The surface this nanobody covers is a stretch of β-sheet and adjoining loops, where hydrophobic side chains lie among charged ones. It belongs to the target, a lipocalin-like domain-containing protein from Prevotellaceae.

Target sequence: MRILKLLPLLFGMMLMTACDNNDDEWELSEIEGLQGHWALERVGYFGNPLEFKRGQIVYLFTSDNKMIVNATIDNPPLFKQGIHNYNYKLGTEKITIDGIEFGFRLDGHQMTIVEPGASYDAGGIFDFVKVKK

Starting nanobody: QVQLVESGGGLVQAGGSLRLSCAASGATISDLFITWFRQAPGKEREFVAAVLLDPSFITYLPSVKGRFTISRDNAKNTVYLQMSSLKPEDTAVYYCGGRRFFGFGGPRGIDYWGQGTQVTVSS

The predicted pose of the binder on its target:
Amino acid sequence: MRILKLLPLLFGMMLMTACDNNDDEWELSEIEGLQGHWALERVGYFGNPLEFKRGQIVYLFTSDNKMIVNATIDNPPLFKQGIHNYNYKLGTEKITIDGIEFGFRLDGHQMTIVEPGASYDAGGIFDFVKVKK
Amino acid sequence: QVQLVESGGGLVQAGGSLRLSCAASGATISDLFITWFRQAPGKEREFVAAVLLDPSFITYLPSVKGRFTISRDNAKNTVYLQMSSLKPEDTAVYYCGGRRFFGFGGPRGIDYWGQGTQVTVSS
Repeated sequence: MRILKLLPLLFGMMLMTACDNNDDEWELSEIEGLQGHWALERVGYFGNPLEFKRGQIVYLFTSDNKMIVNATIDNPPLFKQGIHNYNYKLGTEKITIDGIEFGFRLDGHQMTIVEPGASYDAGGIFDFVKVKK
Repeated sequence: QVQLVESGGGLVQAGGSLRLSCAASGATISDLFITWFRQAPGKEREFVAAVLLDPSFITYLPSVKGRFTISRDNAKNTVYLQMSSLKPEDTAVYYCGGRRFFGFGGPRGIDYWGQGTQVTVSS
């Protein structure tokens, strides 16, 4: 139902292999817990997973219940391109963001968000890793 | 070392019912997204039902919604597919697929596949 659209990478996948500074800027974090920066790494459920370069889409959860999305690619999933603030409320295996209730699991430095009412071919499952800015 | 084993398939008349089981070993079933797929001869494997998180995140193929019910029994480490009002077009091999919440899944986002159980619905 919702169509997941990734950045159209006309030449980027082949020509971007020489870009060496991206991995150095987005180190994995050793600090556990929800608060902090989370890089989206993959999305999908029933087809080939769509994979993202670390840093293309980053969620920041703050202690004052804000989630700040920074999505630098065209047509990002879930939330619109650019930098945007949303309120969140954490629950038991759920997280409500901008009034929408998602499924939620957190395990140390890994997080999964599950889209509500995902259609059987939508993709619906979003895997993040915790990073440092 | 994670294994998923399907059971409960068989031959049934149209309008009948079957309950399929997907039993997990080597992992706790509540740590997996469990999905039922089916594949008829000569056709691509298709999604049937999934239990992602209980109870708010259960999804069905539209053509089986209202006839099939997926459920999870954590004490038995098993996911069930209760199939009712079966039709000849439900004839297929039914597969249980598992995906970790925090895994980087294989092709199609599924980490583990069962070997399948045959369901045949006669008219």

All structures and binding changes here come from calculations on predicted interfaces, and none is measured. Numbering runs sequentially along each chain, with no antibody scheme. Each step makes swaps in the baseline, the best nanobody so far.

What does S30Y/I34N/F102V do to the starting design? The calculation disfavors it. In the baseline, the backbone of CDR1 Ser30 hydrogen-bonds to target Arg105, Ile34 grazes target Tyr45, and CDR3 Phe102 rests on target Asp107 and Gln110. The variant cannot be placed reliably, so its contacts are unknown and no single swap can be blamed.

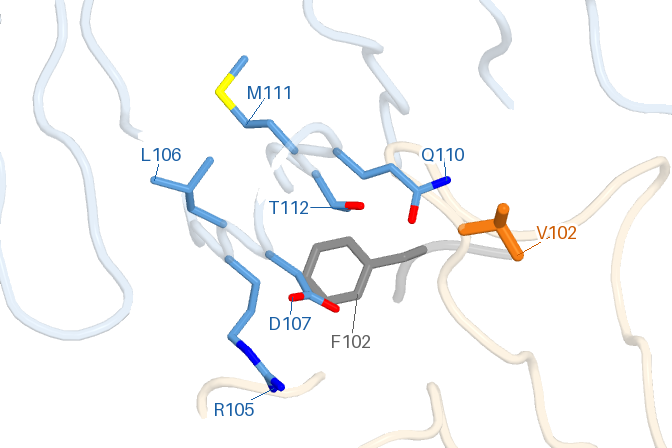
F102V, laid onto the earlier pose near target Asp107 and Gln110, with the old side chain gray, the new one orange and target residues blue. In every panel, a dashed line is a polar contact in that particular model; the text goes by what most predictions agree on, which may be fewer bonds.

How does F102E fare alone? Computed binding goes down, again without a dependable pose. Glutamate would put a negative charge where the ring lay against target Asp107, so repulsion and lost packing are plausible causes. The baseline stands.

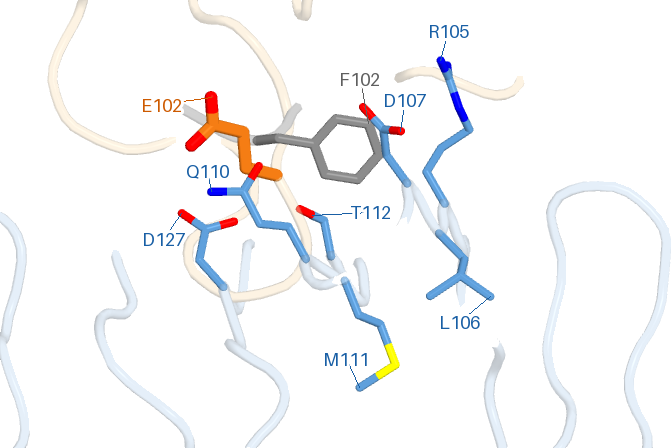
F102E, overlaid on the earlier pose beside target Arg105, Asp107 and Gln110.

What about D31E/F101L/G103L? It is disfavored by the calculation. CDR1 Asp31 forms a salt bridge with target Arg105, CDR3 Phe101 lies against that arginine, and the binder's Gly103 skims target Arg42. Lengthening the acid and removing the ring could both disturb the hold on Arg105, but the pose is too uncertain to tell.

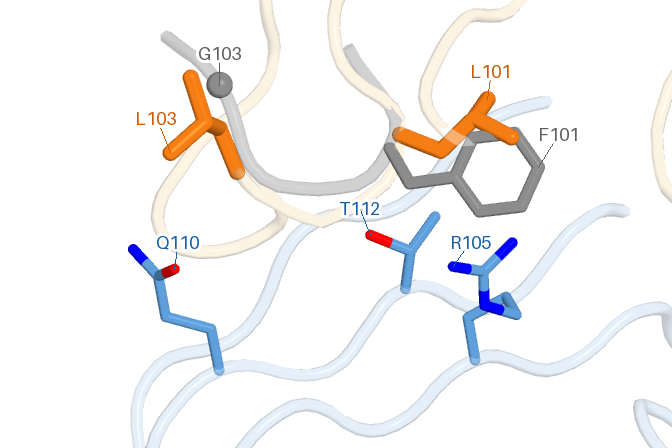
F101L and G103L, overlaid on the earlier pose with target Arg105, Gln110 and Thr112.

Does F104R change anything? Computed binding stays about level, and the swap is not kept. This CDR3 position gives up packing against target Arg42 for a salt bridge with target Glu51, perhaps an even trade.

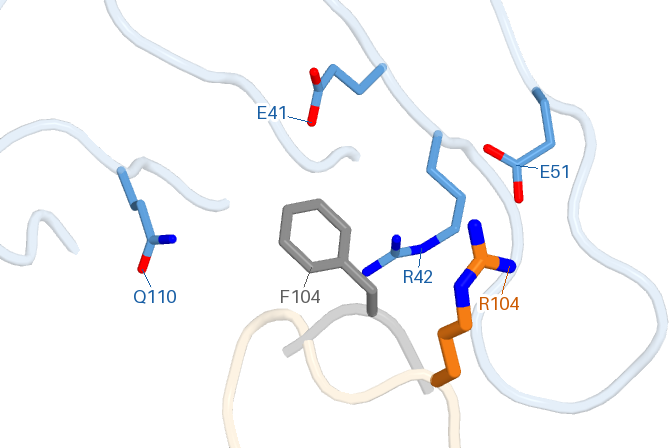
F104R with target Glu41, Arg42, Glu51 and Gln110.

What follows from F101N/F104G/R108Y, all in CDR3? Computed binding falls. The swaps remove the rings lying on target Arg105 and Arg42, plus an arginine that hydrogen-bonds to the backbone of target Phe46. No trustworthy pose emerges to show which loss matters.

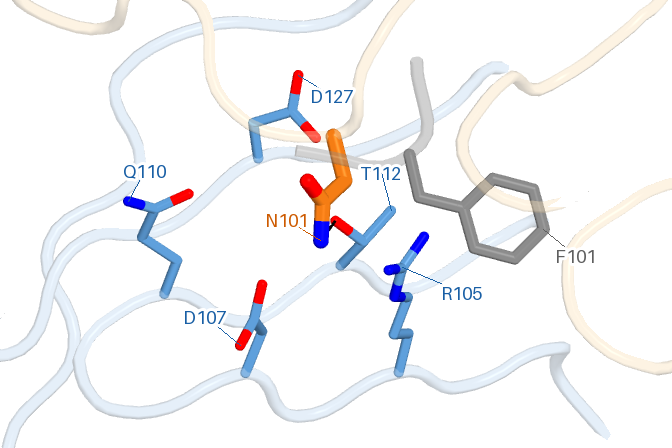
F101N with target Arg105, Asp107 and Thr112.

How is D31E/F33Y/G103D received? The calculation disfavors it, and the pose is unresolved. CDR1 Phe33 sits against target Tyr45, Thr112 and Ile125, a largely nonpolar spot that may not suit an added hydroxyl. The two acidic swaps could equally be responsible.

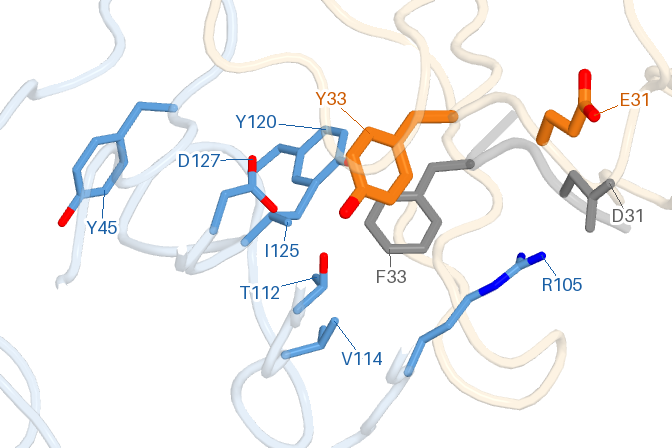
F33Y and D31E with target Tyr45, Arg105, Thr112 and Ile125.

Where does R99L/F104E/R108T lead? Computed binding goes down. CDR3 Arg99 sits near the like charge of target Arg42 but forms a salt bridge with target Asp127, which leucine cannot do. Two positive charges leave the loop and a negative one arrives, though without a reliable pose the cause stays open.

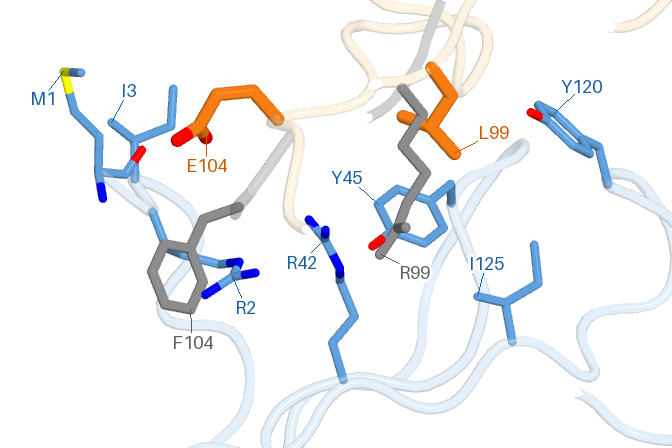
R99L and F104E with target residues including Arg42, Tyr45 and Ile125.

What happens with L52I/G109W/I110Y? The calculation favors it, and it becomes the baseline. CDR3 Gly109 only brushed the target, whereas tryptophan spreads over target Arg42, Val43, Gly44, Pro49 and Ile125. Lacking a side chain, Gly44 plausibly leaves room for a broad ring. CDR2 Ile52 keeps target Val114 and Ile125 but loses Tyr45, and binder Tyr110 makes no lasting contact here. Tryptophan is the likeliest contributor, though it is not tested alone.

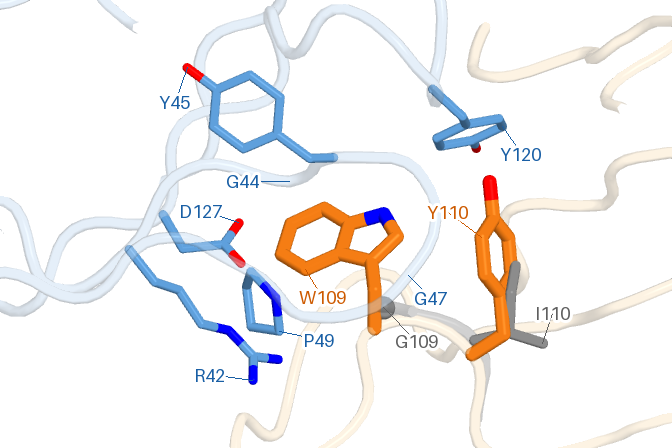
G109W and I110Y with target Arg42, Gly44, Tyr45 and Pro49.

How does F102P/F104R/P107G compare? Computed binding goes up, and all three swaps are carried forward. Proline keeps the packing that Phe102 now has along target Arg105 to Met111 and adds Thr112. The backbone of binder Gly103 switches its hydrogen bond from target Gln110 to Thr112, Arg104 bonds through its backbone to target Arg42, and Gly107 is barely in contact. Moving the rigid proline may help CDR3 settle against the strands, but the credit is shared.

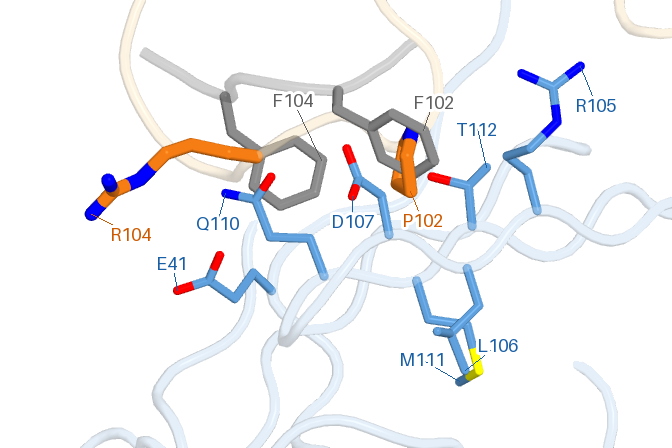
F102P and F104R with target Glu41, Arg105, Gln110 and Thr112.

What is the effect of F33I? Computed binding rises sharply, making this the new baseline. Both side chains touch target Ile125, and the only gain is between CDR2 Phe57 and target Pro116. The contacts do not explain so large a change. A smaller aliphatic group may fit better now that Trp109 also reaches Ile125.

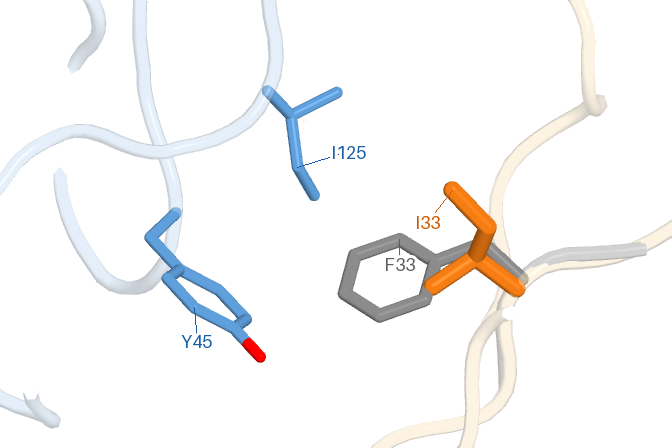
F33I with target Tyr45 and Ile125.

What comes of P102F/G106S/W109Y? It is strongly disfavored by the calculation. Tyr109 retains only target Gly44 and Ile125 from the tryptophan's wide footprint and loses its hydrogen bond to the Tyr45 backbone. Binder Phe102 packs much as proline did, while residue 106 trades a backbone bond with target Arg42 for one with Glu51. The salt bridge from binder Asp31 to target Arg105 also disappears. The smaller ring at 109 is a reasonable suspect.

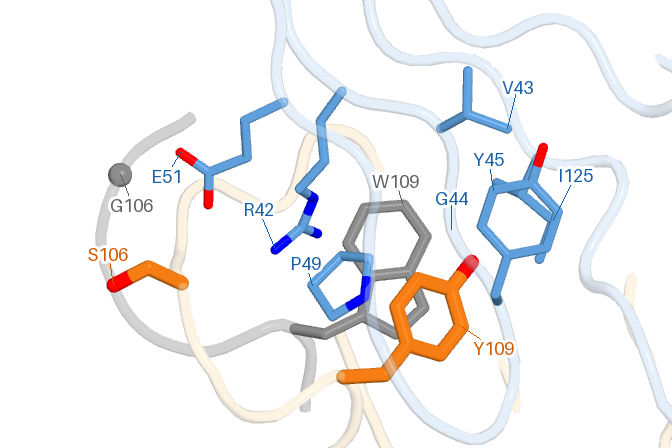
W109Y and G106S with target Arg42, Gly44, Tyr45, Glu51 and Ile125.

How does I52V/R108Y/Y110L turn out? Computed binding drops steeply. The shorter Val52 keeps target Val114 but no longer reaches Tyr45 or Ile125. In this baseline, binder Tyr110 hydrogen-bonds to the target's Tyr45 backbone and rests on Phe46, and leucine does neither. CDR2 Thr59 also lets go of Tyr45. A new backbone bond from binder Tyr108 to target Arg42 apparently cannot offset these losses.

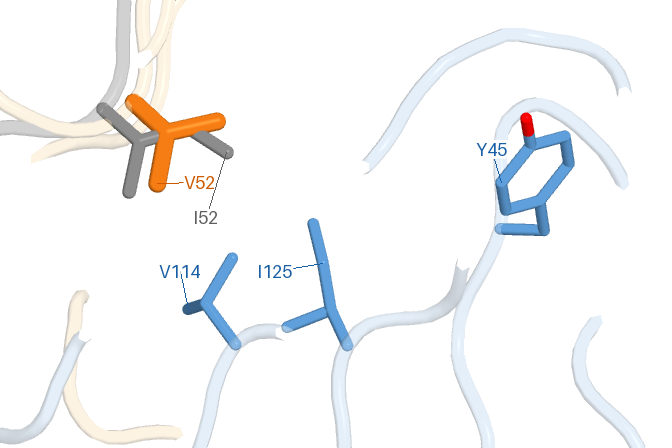
I52V with target Tyr45, Val114 and Ile125.

What does G106S do by itself? Computed binding is essentially unchanged, and glycine stays. The backbone hydrogen bond to target Arg42 fades to a light touch, so it seems dispensable. This suggests that the steep fall with P102F/G106S/W109Y owes more to the other two swaps.

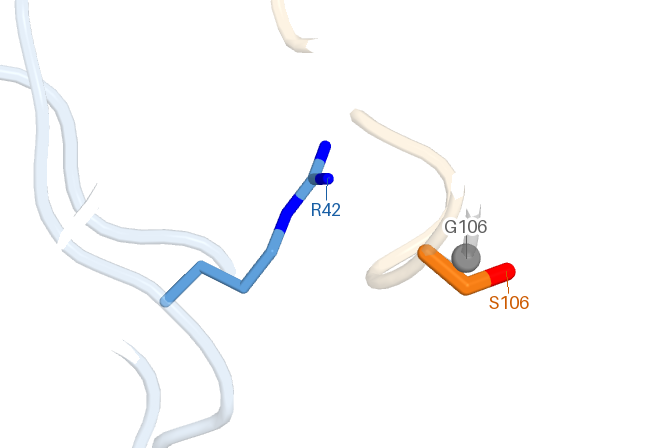
G106S with target Arg42.

What about D31N/G103Y/G105Y? The calculation disfavors it. The new CDR3 tyrosines find plenty to touch: Tyr103 meets target Arg42, Gln110, Asp127 and Phe128, while Tyr105 reaches target Glu41 and Val129 and hydrogen-bonds to Arg54. But neutral Asn31 loses the salt bridge to target Arg105, and binder Ile52 and Thr59 leave target Tyr45. Added contacts at the edge seem a poor exchange for these.

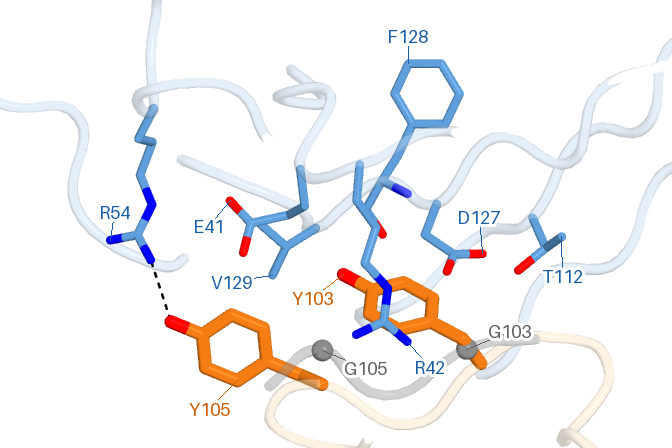
G103Y and G105Y with target Glu41, Arg42, Arg54, Asp127 and Phe128.

How does I52L/R104G/W109Y fare? Computed binding goes down by a wide margin. Binder Arg104 had little contact to lose, but Leu52 misses target Tyr45, and binder Thr59 loses its hydrogen bond there. Tyr109 bonds to the backbone of target Gly44 yet gives up Val43, Tyr45, Ile125 and Asp127. Both W109Y variants do badly, which points toward tryptophan without isolating it.

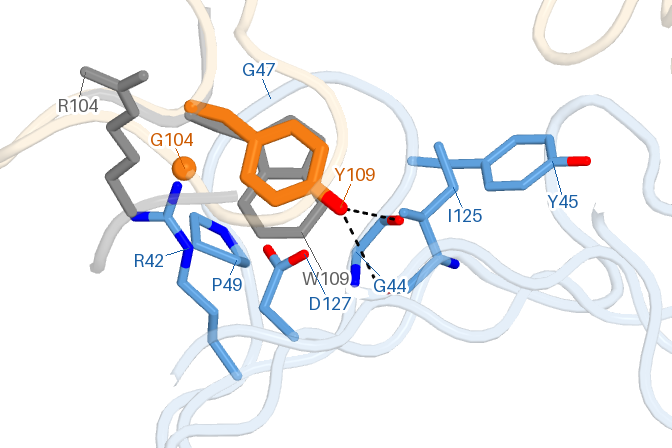
W109Y and R104G with target Arg42, Gly44, Tyr45, Ile125 and Asp127.

The best design overall carries F33I/L52I/F102P/F104R/P107G/G109W/I110Y. The calculation strongly favors it over the start, with moderate confidence in the predicted interface.

Final nanobody: QVQLVESGGGLVQAGGSLRLSCAASGATISDLIITWFRQAPGKEREFVAAVILDPSFITYLPSVKGRFTISRDNAKNTVYLQMSSLKPEDTAVYYCGGRRFPGRGGGRWYDYWGQGTQVTVSS

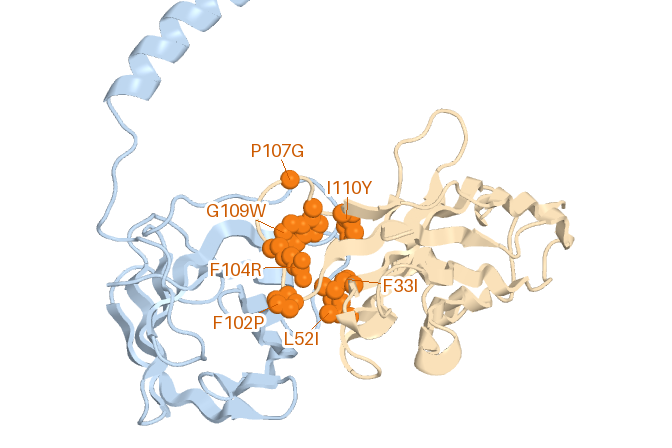
The final complex, with the target pale blue, the binder pale orange and side chains that differ from the start as orange spheres.

For this target, the predictions favor close nonpolar cover around its Tyr45, Val114 and Ile125. On the binder, that means isoleucine at 33, the only gain traced to a single swap, along with isoleucine at 52 and a broad tryptophan at 109. Binder Thr59 and Tyr110 supply hydrogen bonds at Tyr45, while Phe47 and Phe57 cover target Phe46, Tyr120 and Pro116. Along the target's Arg105 to Thr112, the preferred design places an aromatic ring at 101, proline at 102 and glycine at 103. It also keeps Asp31 paired with target Arg105 and Arg99 with target Asp127. Binder positions 104 and 106 each tolerate the swap tested alone.

The predictions argue against glutamate at binder position 102. Less firmly, since the swaps come in groups, they discourage shrinking 52 or 109, replacing Tyr110 with leucine, neutralizing Asp31, or adding bulk to CDR3 at the expense of the hold on target Tyr45.